# Matching a nanobody to a patchwork of charges, rings and loops

A surface that mixes charged and oily groups poses an awkward chemical problem. Covering its hydrophobic patches pays off, but any charge buried along the way loses its water and needs a partner. This site, on a YD repeat-containing protein from Hymenobacter, was such a patchwork: strands carrying acidic, basic and nonpolar side chains, bordered by loops containing prolines.

The target: MLRSRSILTLFSLITLASCSSDKTTPTPVLLEGRWNQASHTEFYYDAQGNLLRQIAIPKPTDTPFLIITSTQIEEHANNTVSVVPRYTYTRQQNRLRYSDGTILEITELTANALTLRGPATTLATGPLSDPQGKVVTEKYYSR

The starting binder, a 113-residue nanobody: QVQLQESGGGLVQPGGSLRLSCAASGTIFSLYYMGWYRQAPGKERELVASIDSAGDTNYAESVEGRFTISRDNVKNTLYLQMNSLKPEDTAMYYCRDFWRGSWGQGTQVTVSS

Here is the predicted structure of the unmutated complex.
Amino acid sequence: MLRSRSILTLFSLITLASCSSDKTTPTPVLLEGRWNQASHTEFYYDAQGNLLRQIAIPKPTDTPFLIITSTQIEEHANNTVSVVPRYTYTRQQNRLRYSDGTILEITELTANALTLRGPATTLATGPLSDPQGKVVTEKYYSR
Amino acid sequence: QVQLQESGGGLVQPGGSLRLSCAASGTIFSLYYMGWYRQAPGKERELVASIDSAGDTNYAESVEGRFTISRDNVKNTLYLQMNSLKPEDTAMYYCRDFWRGSWGQGTQVTVSS
Repeated sequence: MLRSRSILTLFSLITLASCSSDKTTPTPVLLEGRWNQASHTEFYYDAQGNLLRQIAIPKPTDTPFLIITSTQIEEHANNTVSVVPRYTYTRQQNRLRYSDGTILEITELTANALTLRGPATTLATGPLSDPQGKVVTEKYYSR
Repeated sequence: QVQLQESGGGLVQPGGSLRLSCAASGTIFSLYYMGWYRQAPGKERELVASIDSAGDTNYAESVEGRFTISRDNVKNTLYLQMNSLKPEDTAMYYCRDFWRGSWGQGTQVTVSS
């Protein structure tokens, strides 16, 4: 079988279907699917945006997971809980907007890894010596 | 949206006990992955206890054996039983929902004679 790079340079609209092909173009990484929560980290920032510290939250034993379709995200606490929050969402590049107004950022998406960064939160109340910082959570998922 | 409301704080003598409660409200919700944090003036906020969907628990070394985290999924309430309280346990206590990252308003625990 002749493998000619000259065929690729023509870019003519050749409608001939290849009967057998290696995948020579990368398959796009899909957001859709089941994503098992591995862990997450809390990042603590001061008012100037400097990272103060981070806390790794213990990995849950009965793993939470997401089911993501083209239009919805389901948040499962485990395989047995019957109440499952569902959100319609839109995606603009690495930004996800849930129907409830929540905005998440995709900071990593590979075939088997997904990282979602949540919005900054503050305490409603706290000790006066709290640096008035914000907490950002990153959740790590695998499949 | 989940809202969290802590209660059960107060003034107690050393060696005493308190039980903190955290009630969840808003959408229908069960408390599947939750934690208790505390923060004293001038100190960093610390995670003191956590419980996951399977009921497995983790504790900070400073409270292990004295504090017990638990939940009641019928009442949608998280608890922290605090026994053998010490002055060092004086802090504002917060519950947190790890799924949505919500924080409660806090409840003050003061341990002094």

Every structure and binding verdict here came from computation, not experiment. Residues are numbered sequentially along each chain, not by an antibody scheme. A script chose the mutations, and each candidate was built on and compared with the best design so far, called the template.

## 1. F98T

The predicted effect of F98T on binding, judged against the template, was a large reduction. In the binder's CDR3, F98 had rested against target H40 and I57 while its backbone hydrogen-bonded to target K139. The mutant could not be placed reliably, plausibly because a small, polar threonine cannot cover what a phenyl ring does.

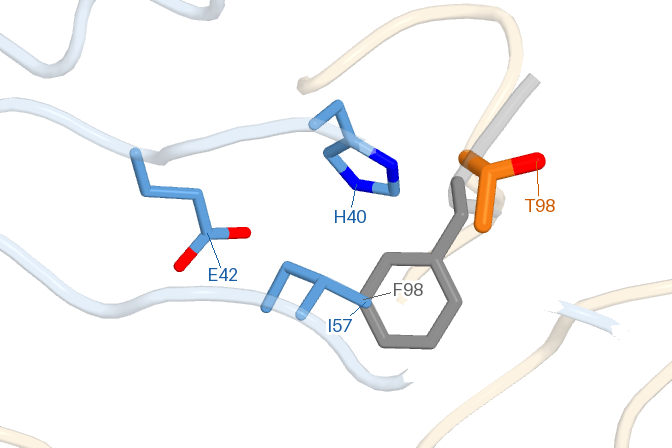
F98T laid onto the template's pose near target H40, E42 and I57, with the old side chain gray, the new one orange and target residues blue. The close-ups each come from a single predicted structure, whose polar contacts are dashed; the discussion ignores those that don't recur across predictions.

## 2. D56N and N58Y

With D56N and N58Y made together, binding was likely to be poorer. In CDR2, D56 had touched and hydrogen-bonded to target T61, and N58 had leaned on target P58. The pair removed a charge and added a bulky ring, but with no dependable model of the complex, neither mutation could be singled out.

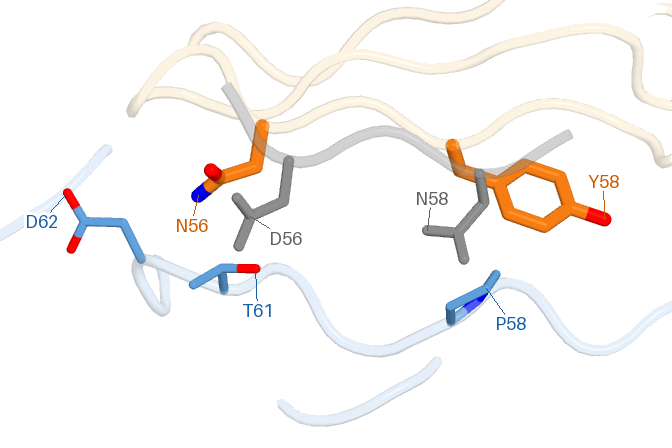
D56N and N58Y near target P58, T61 and D62.

## 3. R96N

Taken on its own, R96N appeared to strongly disfavor predicted binding. This CDR3 arginine had formed a salt bridge with target E42 and a hydrogen bond with target T137. Asparagine is neutral and much shorter, so it probably left the glutamate without its counter-charge. No clear binding mode emerged.

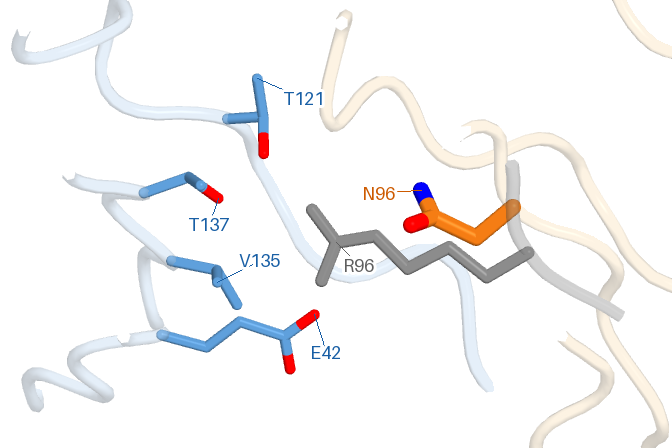
R96N near target E42, T121, V135 and T137.

## 4. Y33E

For the Y33E variant, modelled binding deteriorated sharply. Y33, in CDR1, had done two jobs, lying against target H40 and P60 and hydrogen-bonding to the backbone of target P58. The variant's position was uncertain, but a carboxylate seems a poor tenant for a spot bounded by rings.

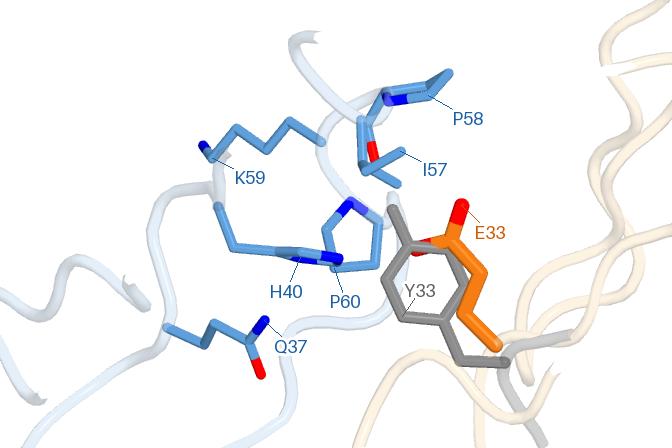
Y33E laid onto the template's pose near target H40, P58 and P60.

## 5. Y33L

The computed effect of Y33L on binding was a reduction. Leucine kept some of tyrosine's hydrophobic character, which may explain why it cost less than glutamate. Still, it offered no flat face for target H40 and P60 and no hydroxyl for the P58 backbone, and its complex was also poorly defined.

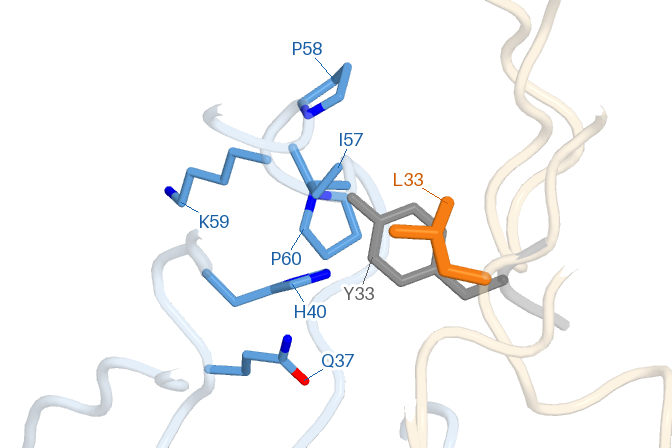
Y33L laid onto the template's pose beside target H40, I57, P58 and P60.

## 6. R96Q

With R96Q in place, binding was expected to be far poorer. Glutamine reaches further than asparagine and can donate hydrogen bonds, yet it too gave no trustworthy pose. The two amides together suggested that target E42 called for arginine's charge, its full length, or both.

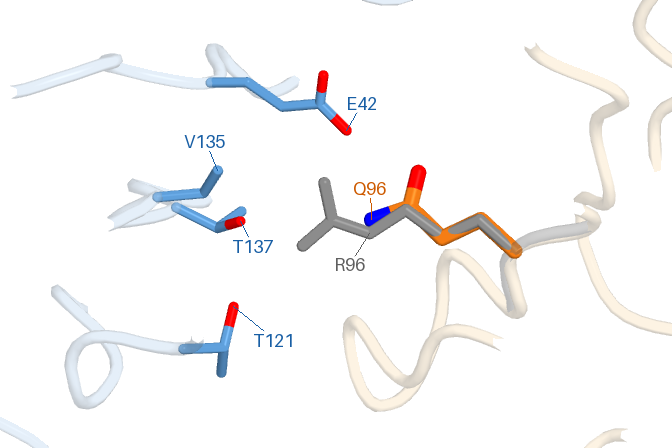
R96Q laid onto the template's pose near target E42 and T137.

## 7. S50E

By itself, S50E appeared to disfavor binding in the predictions. This CDR2 serine had only grazed target P58, so there was little contact to lose. The mutant lacked a convincing placement, perhaps because a larger, charged side chain was a liability beside the nonpolar I57 and P58 of the target.

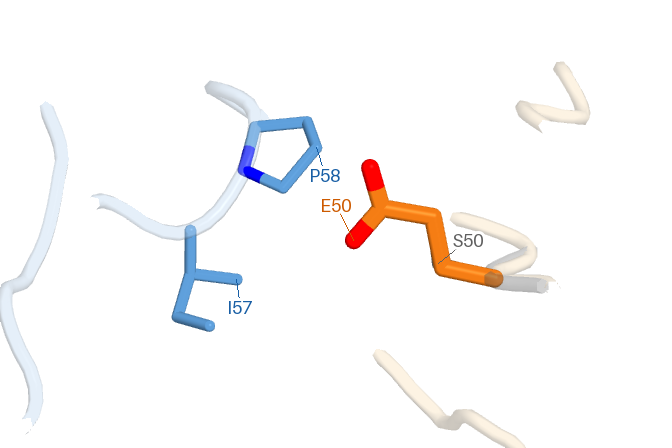
S50E laid onto the template's pose next to target I57 and P58.

## 8. D52E and R100N

For the variant carrying D52E and R100N, predicted binding fell steeply. D52, in CDR2, had sat against target P60 and hydrogen-bonded to both the side chain and backbone of target T61. R100, in CDR3, had paired with target E75 and hydrogen-bonded to target Y87. Lengthening the acid or removing the positive charge could each have hurt, and the unresolved complex did not separate them.

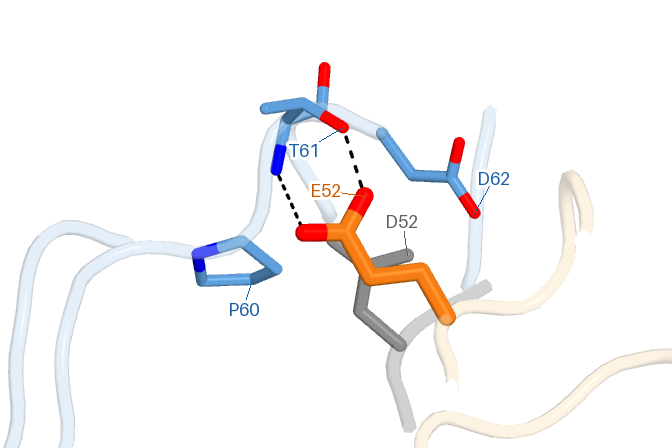
D52E near target P60, T61 and D62.

## 9. Y32Q

The modelled effect of Y32Q on binding was a reduction. The CDR1 tyrosine had spanned target A77 and V81, whereas glutamine reached only A77. A hydrogen bond from binder framework residue Y94 to the backbone of target T125 also disappeared. The broad ring probably suited this small hydrophobic patch better than a flexible amide did.

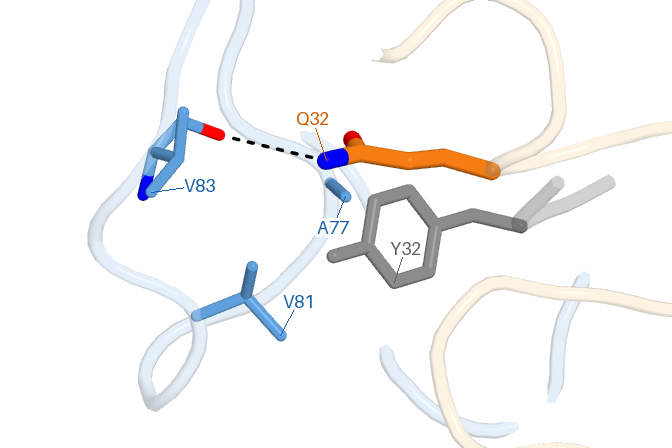
Y32Q near target A77, V81 and V83.

## 10. F98R

Once F98R was made, binding was likely to be much poorer. Arginine has the bulk that threonine lacked, but it could not be docked with any certainty either. Size alone was evidently not enough: the surface formed by target H40 and I57 seemed to need a large nonpolar partner.

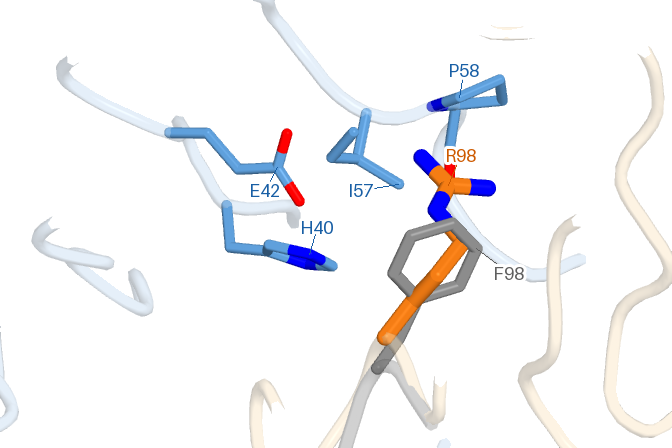
F98R laid onto the template's pose near target H40, E42, I57 and P58.

## 11. D56E and W99R

Taken together, D56E and W99R appeared to favor predicted binding, and this candidate became the template. In CDR2, E56 still touched target T61 but lost aspartate's hydrogen bond. In CDR3, W99 had lain against target P64 and A77; R99 met target P85 instead and kept the backbone hydrogen bond to target K139. A positive charge near target E75 was chemically sensible, though the gain could not be assigned to either mutation alone.

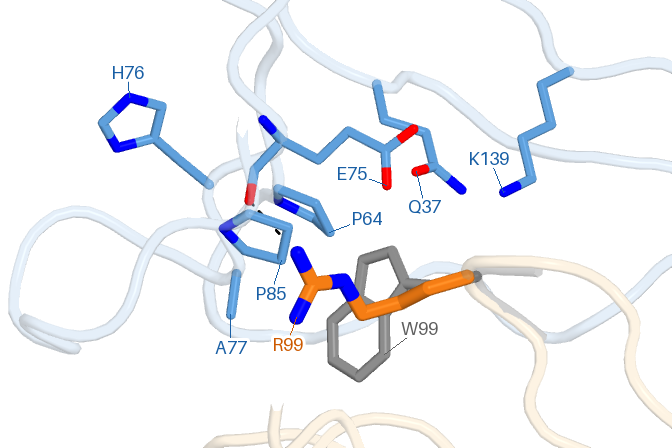
W99R among target P64, E75, A77, P85 and K139.

## 12. R99L

For the R99L variant, computed binding deteriorated greatly. The arginine's contact with target P85 and backbone bond to target K139 gave way to an ill-defined complex. Since tryptophan had also been accommodated here, charge could not be the whole story. Leucine may have lacked the reach and the flat, hydrogen-bonding group that both larger residues share.

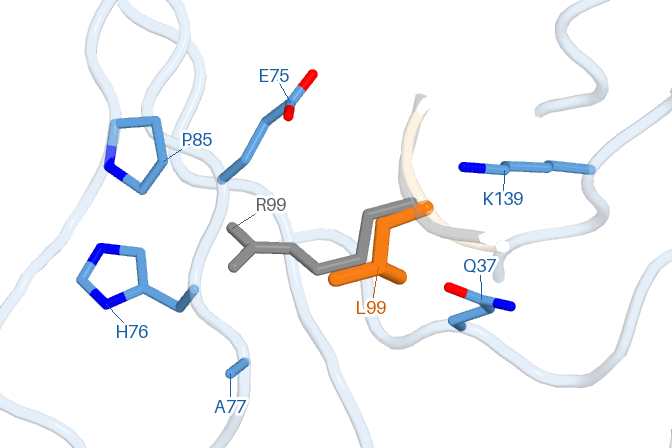
R99L laid onto the template's pose near target E75, P85 and K139.

## 13. D52V

The expected effect of D52V on binding was a large reduction, and no reliable pose was found. Valine is close to aspartate in size, but its side chain cannot hydrogen-bond to target T61 or its backbone. This single mutation suggested that the polar grip on that loop mattered, beyond simply filling space beside target P60.

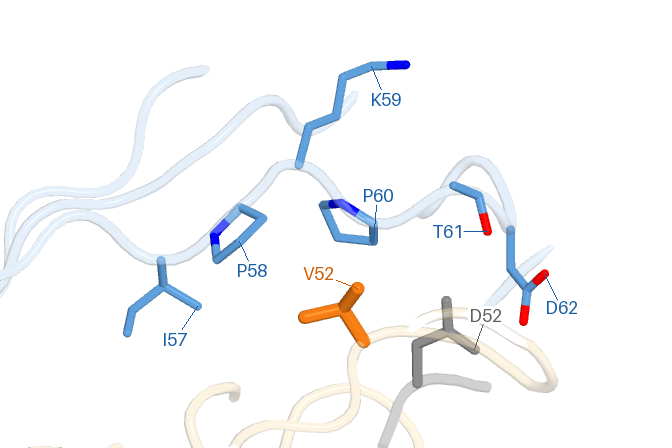
D52V beside target P60, T61 and D62.

## 14. S30P

With S30P made, binding was likely to be better, and the mutation entered the template. Neither serine nor proline at this CDR1 position held a steady contact with the target. However, the neighboring binder residue F29 now settled against target V83 and P85, and binder S53 regained a hydrogen bond to the backbone of target D62. Proline restricts the backbone, so it may have held CDR1 in a shape that presented F29 to that hydrophobic patch.

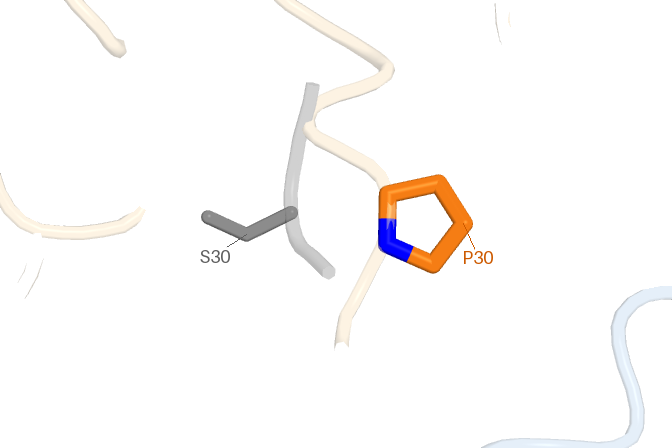
S30P, with no target residue close enough to be drawn.

## 15. Y33W

On its own, Y33W appeared to disfavor modelled binding. Tryptophan kept the contacts with target H40 and P60 and added target Q37 and I57. But tyrosine's hydrogen bond to the P58 backbone vanished, as did the bond from binder S53 to target D62. Extra contact apparently did not make up for a well-placed hydroxyl, which glutamate and leucine had also lacked.

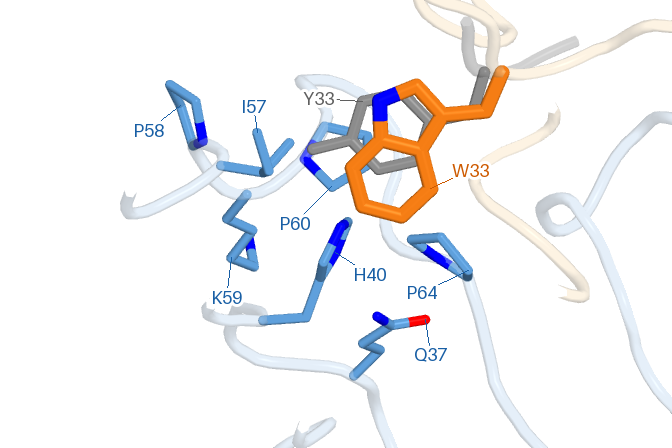
Y33W among target Q37, H40, I57, P58 and P60.

## 16. E56G

For the E56G variant, predicted binding improved, making it the new template. Glutamate had rested on target T61, glycine hardly reached it, and the bond from binder S53 to the target's D62 backbone was lost. The contacts therefore did not explain the gain. Glycine may have eased the CDR2 turn, or removed an unhelpful negative charge near that acidic residue.

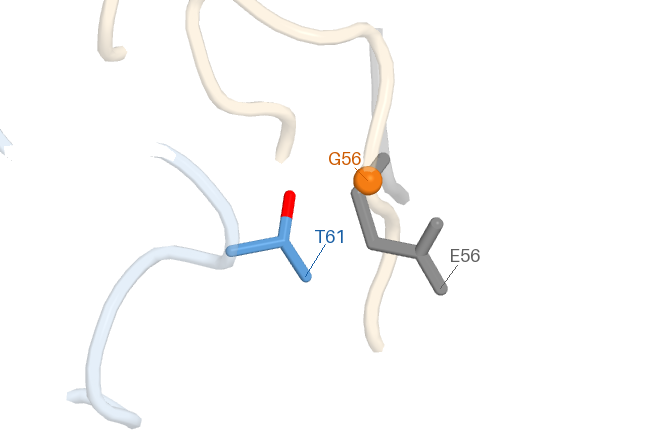
E56G next to target T61.

## 17. R100I

The predicted effect of R100I on binding was a large reduction. In the current template, binder R100 hydrogen-bonded to target Y87 and T102 and formed a salt bridge with target D100. Isoleucine, with nothing to offer these polar groups, made no lasting contact. Binder R99 also came away from target P85, hinting that the adjacent arginines supported each other.

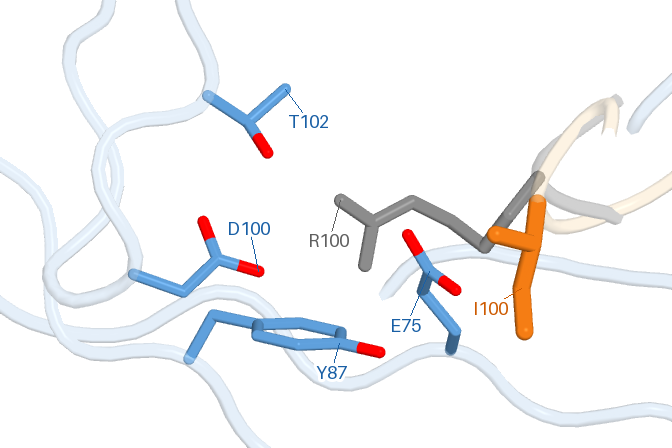
R100I near target E75, Y87, D100 and T102.

## 18. Y32I and R100K

With both Y32I and R100K, binding was expected to be far poorer. Like glutamine earlier, I32 kept target A77 but lost V81. K100 preserved the links to target D100 and Y87 but not T102, and binder R99 lost its own hydrogen bond to Y87. Lysine's single amino group may not sustain the network that arginine's broad guanidinium can, although the two mutations' shares of the loss remained unknown.

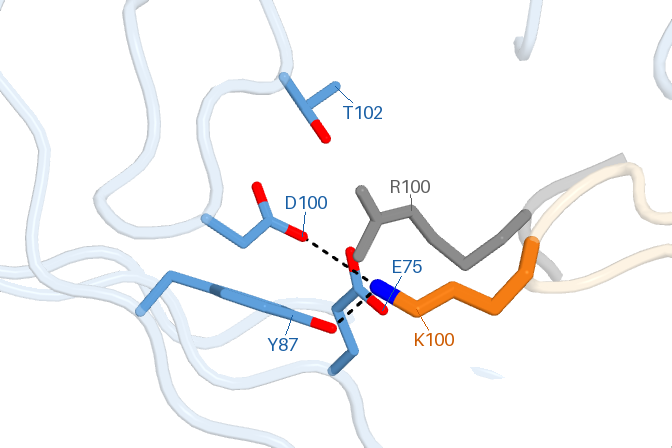
R100K near target E75, Y87, D100 and T102.

## What this target wants from a binder

The best design was the template from candidate 16, which differed from the start by S30P, D56G (by way of glutamate) and W99R. It was predicted to bind far better than the original, with a confidently modelled interface.

Its sequence: QVQLQESGGGLVQPGGSLRLSCAASGTIFPLYYMGWYRQAPGKERELVASIDSAGGTNYAESVEGRFTISRDNVKNTLYLQMNSLKPEDTAMYYCRDFRRGSWGQGTQVTVSS

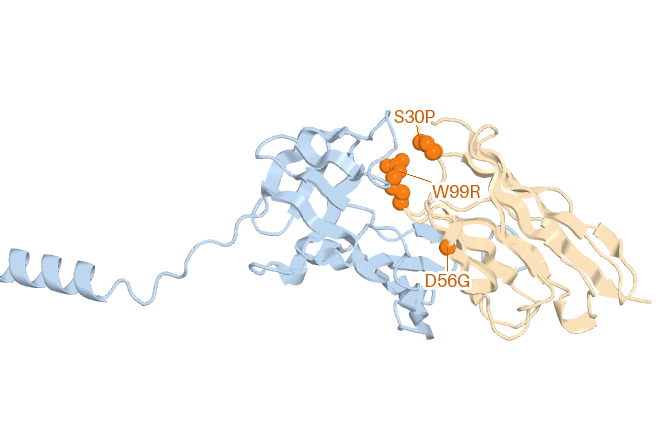
The final complex, with the target pale blue, the binder pale orange and the side chains that differ from the start as orange spheres.

The predictions favored arginines in CDR3 facing the target's acids. In the final model, binder R96 paired with E42, R99 with E75, and R100 with D100, with the latter two arginines also hydrogen-bonding to target Y87. Amides at 96, leucine at 99 and isoleucine at 100 were all costly.

Aromatic rings were preferred over the hydrophobic patches: binder F98 on H40 and I57, Y32 on A77 and V81, and F29 on V83, V84 and P85. Binder position 33 favored tyrosine over every alternative tried, probably for combining a ring with a hydroxyl that reached the target's P58 backbone. Position 52 favored an aspartate gripping target T61. The framework helped too, with Y37 on target E42 and R45 on target R53 and L123, though neither was varied.

Overall, the predictions favored keeping these anchors and avoiding charges at binder positions 33, 50 and 98. The gains that could be traced to single mutations, proline at 30 and glycine at 56, came where the binder scarcely touched the target, and may have worked by shaping the loops that carried the contacts.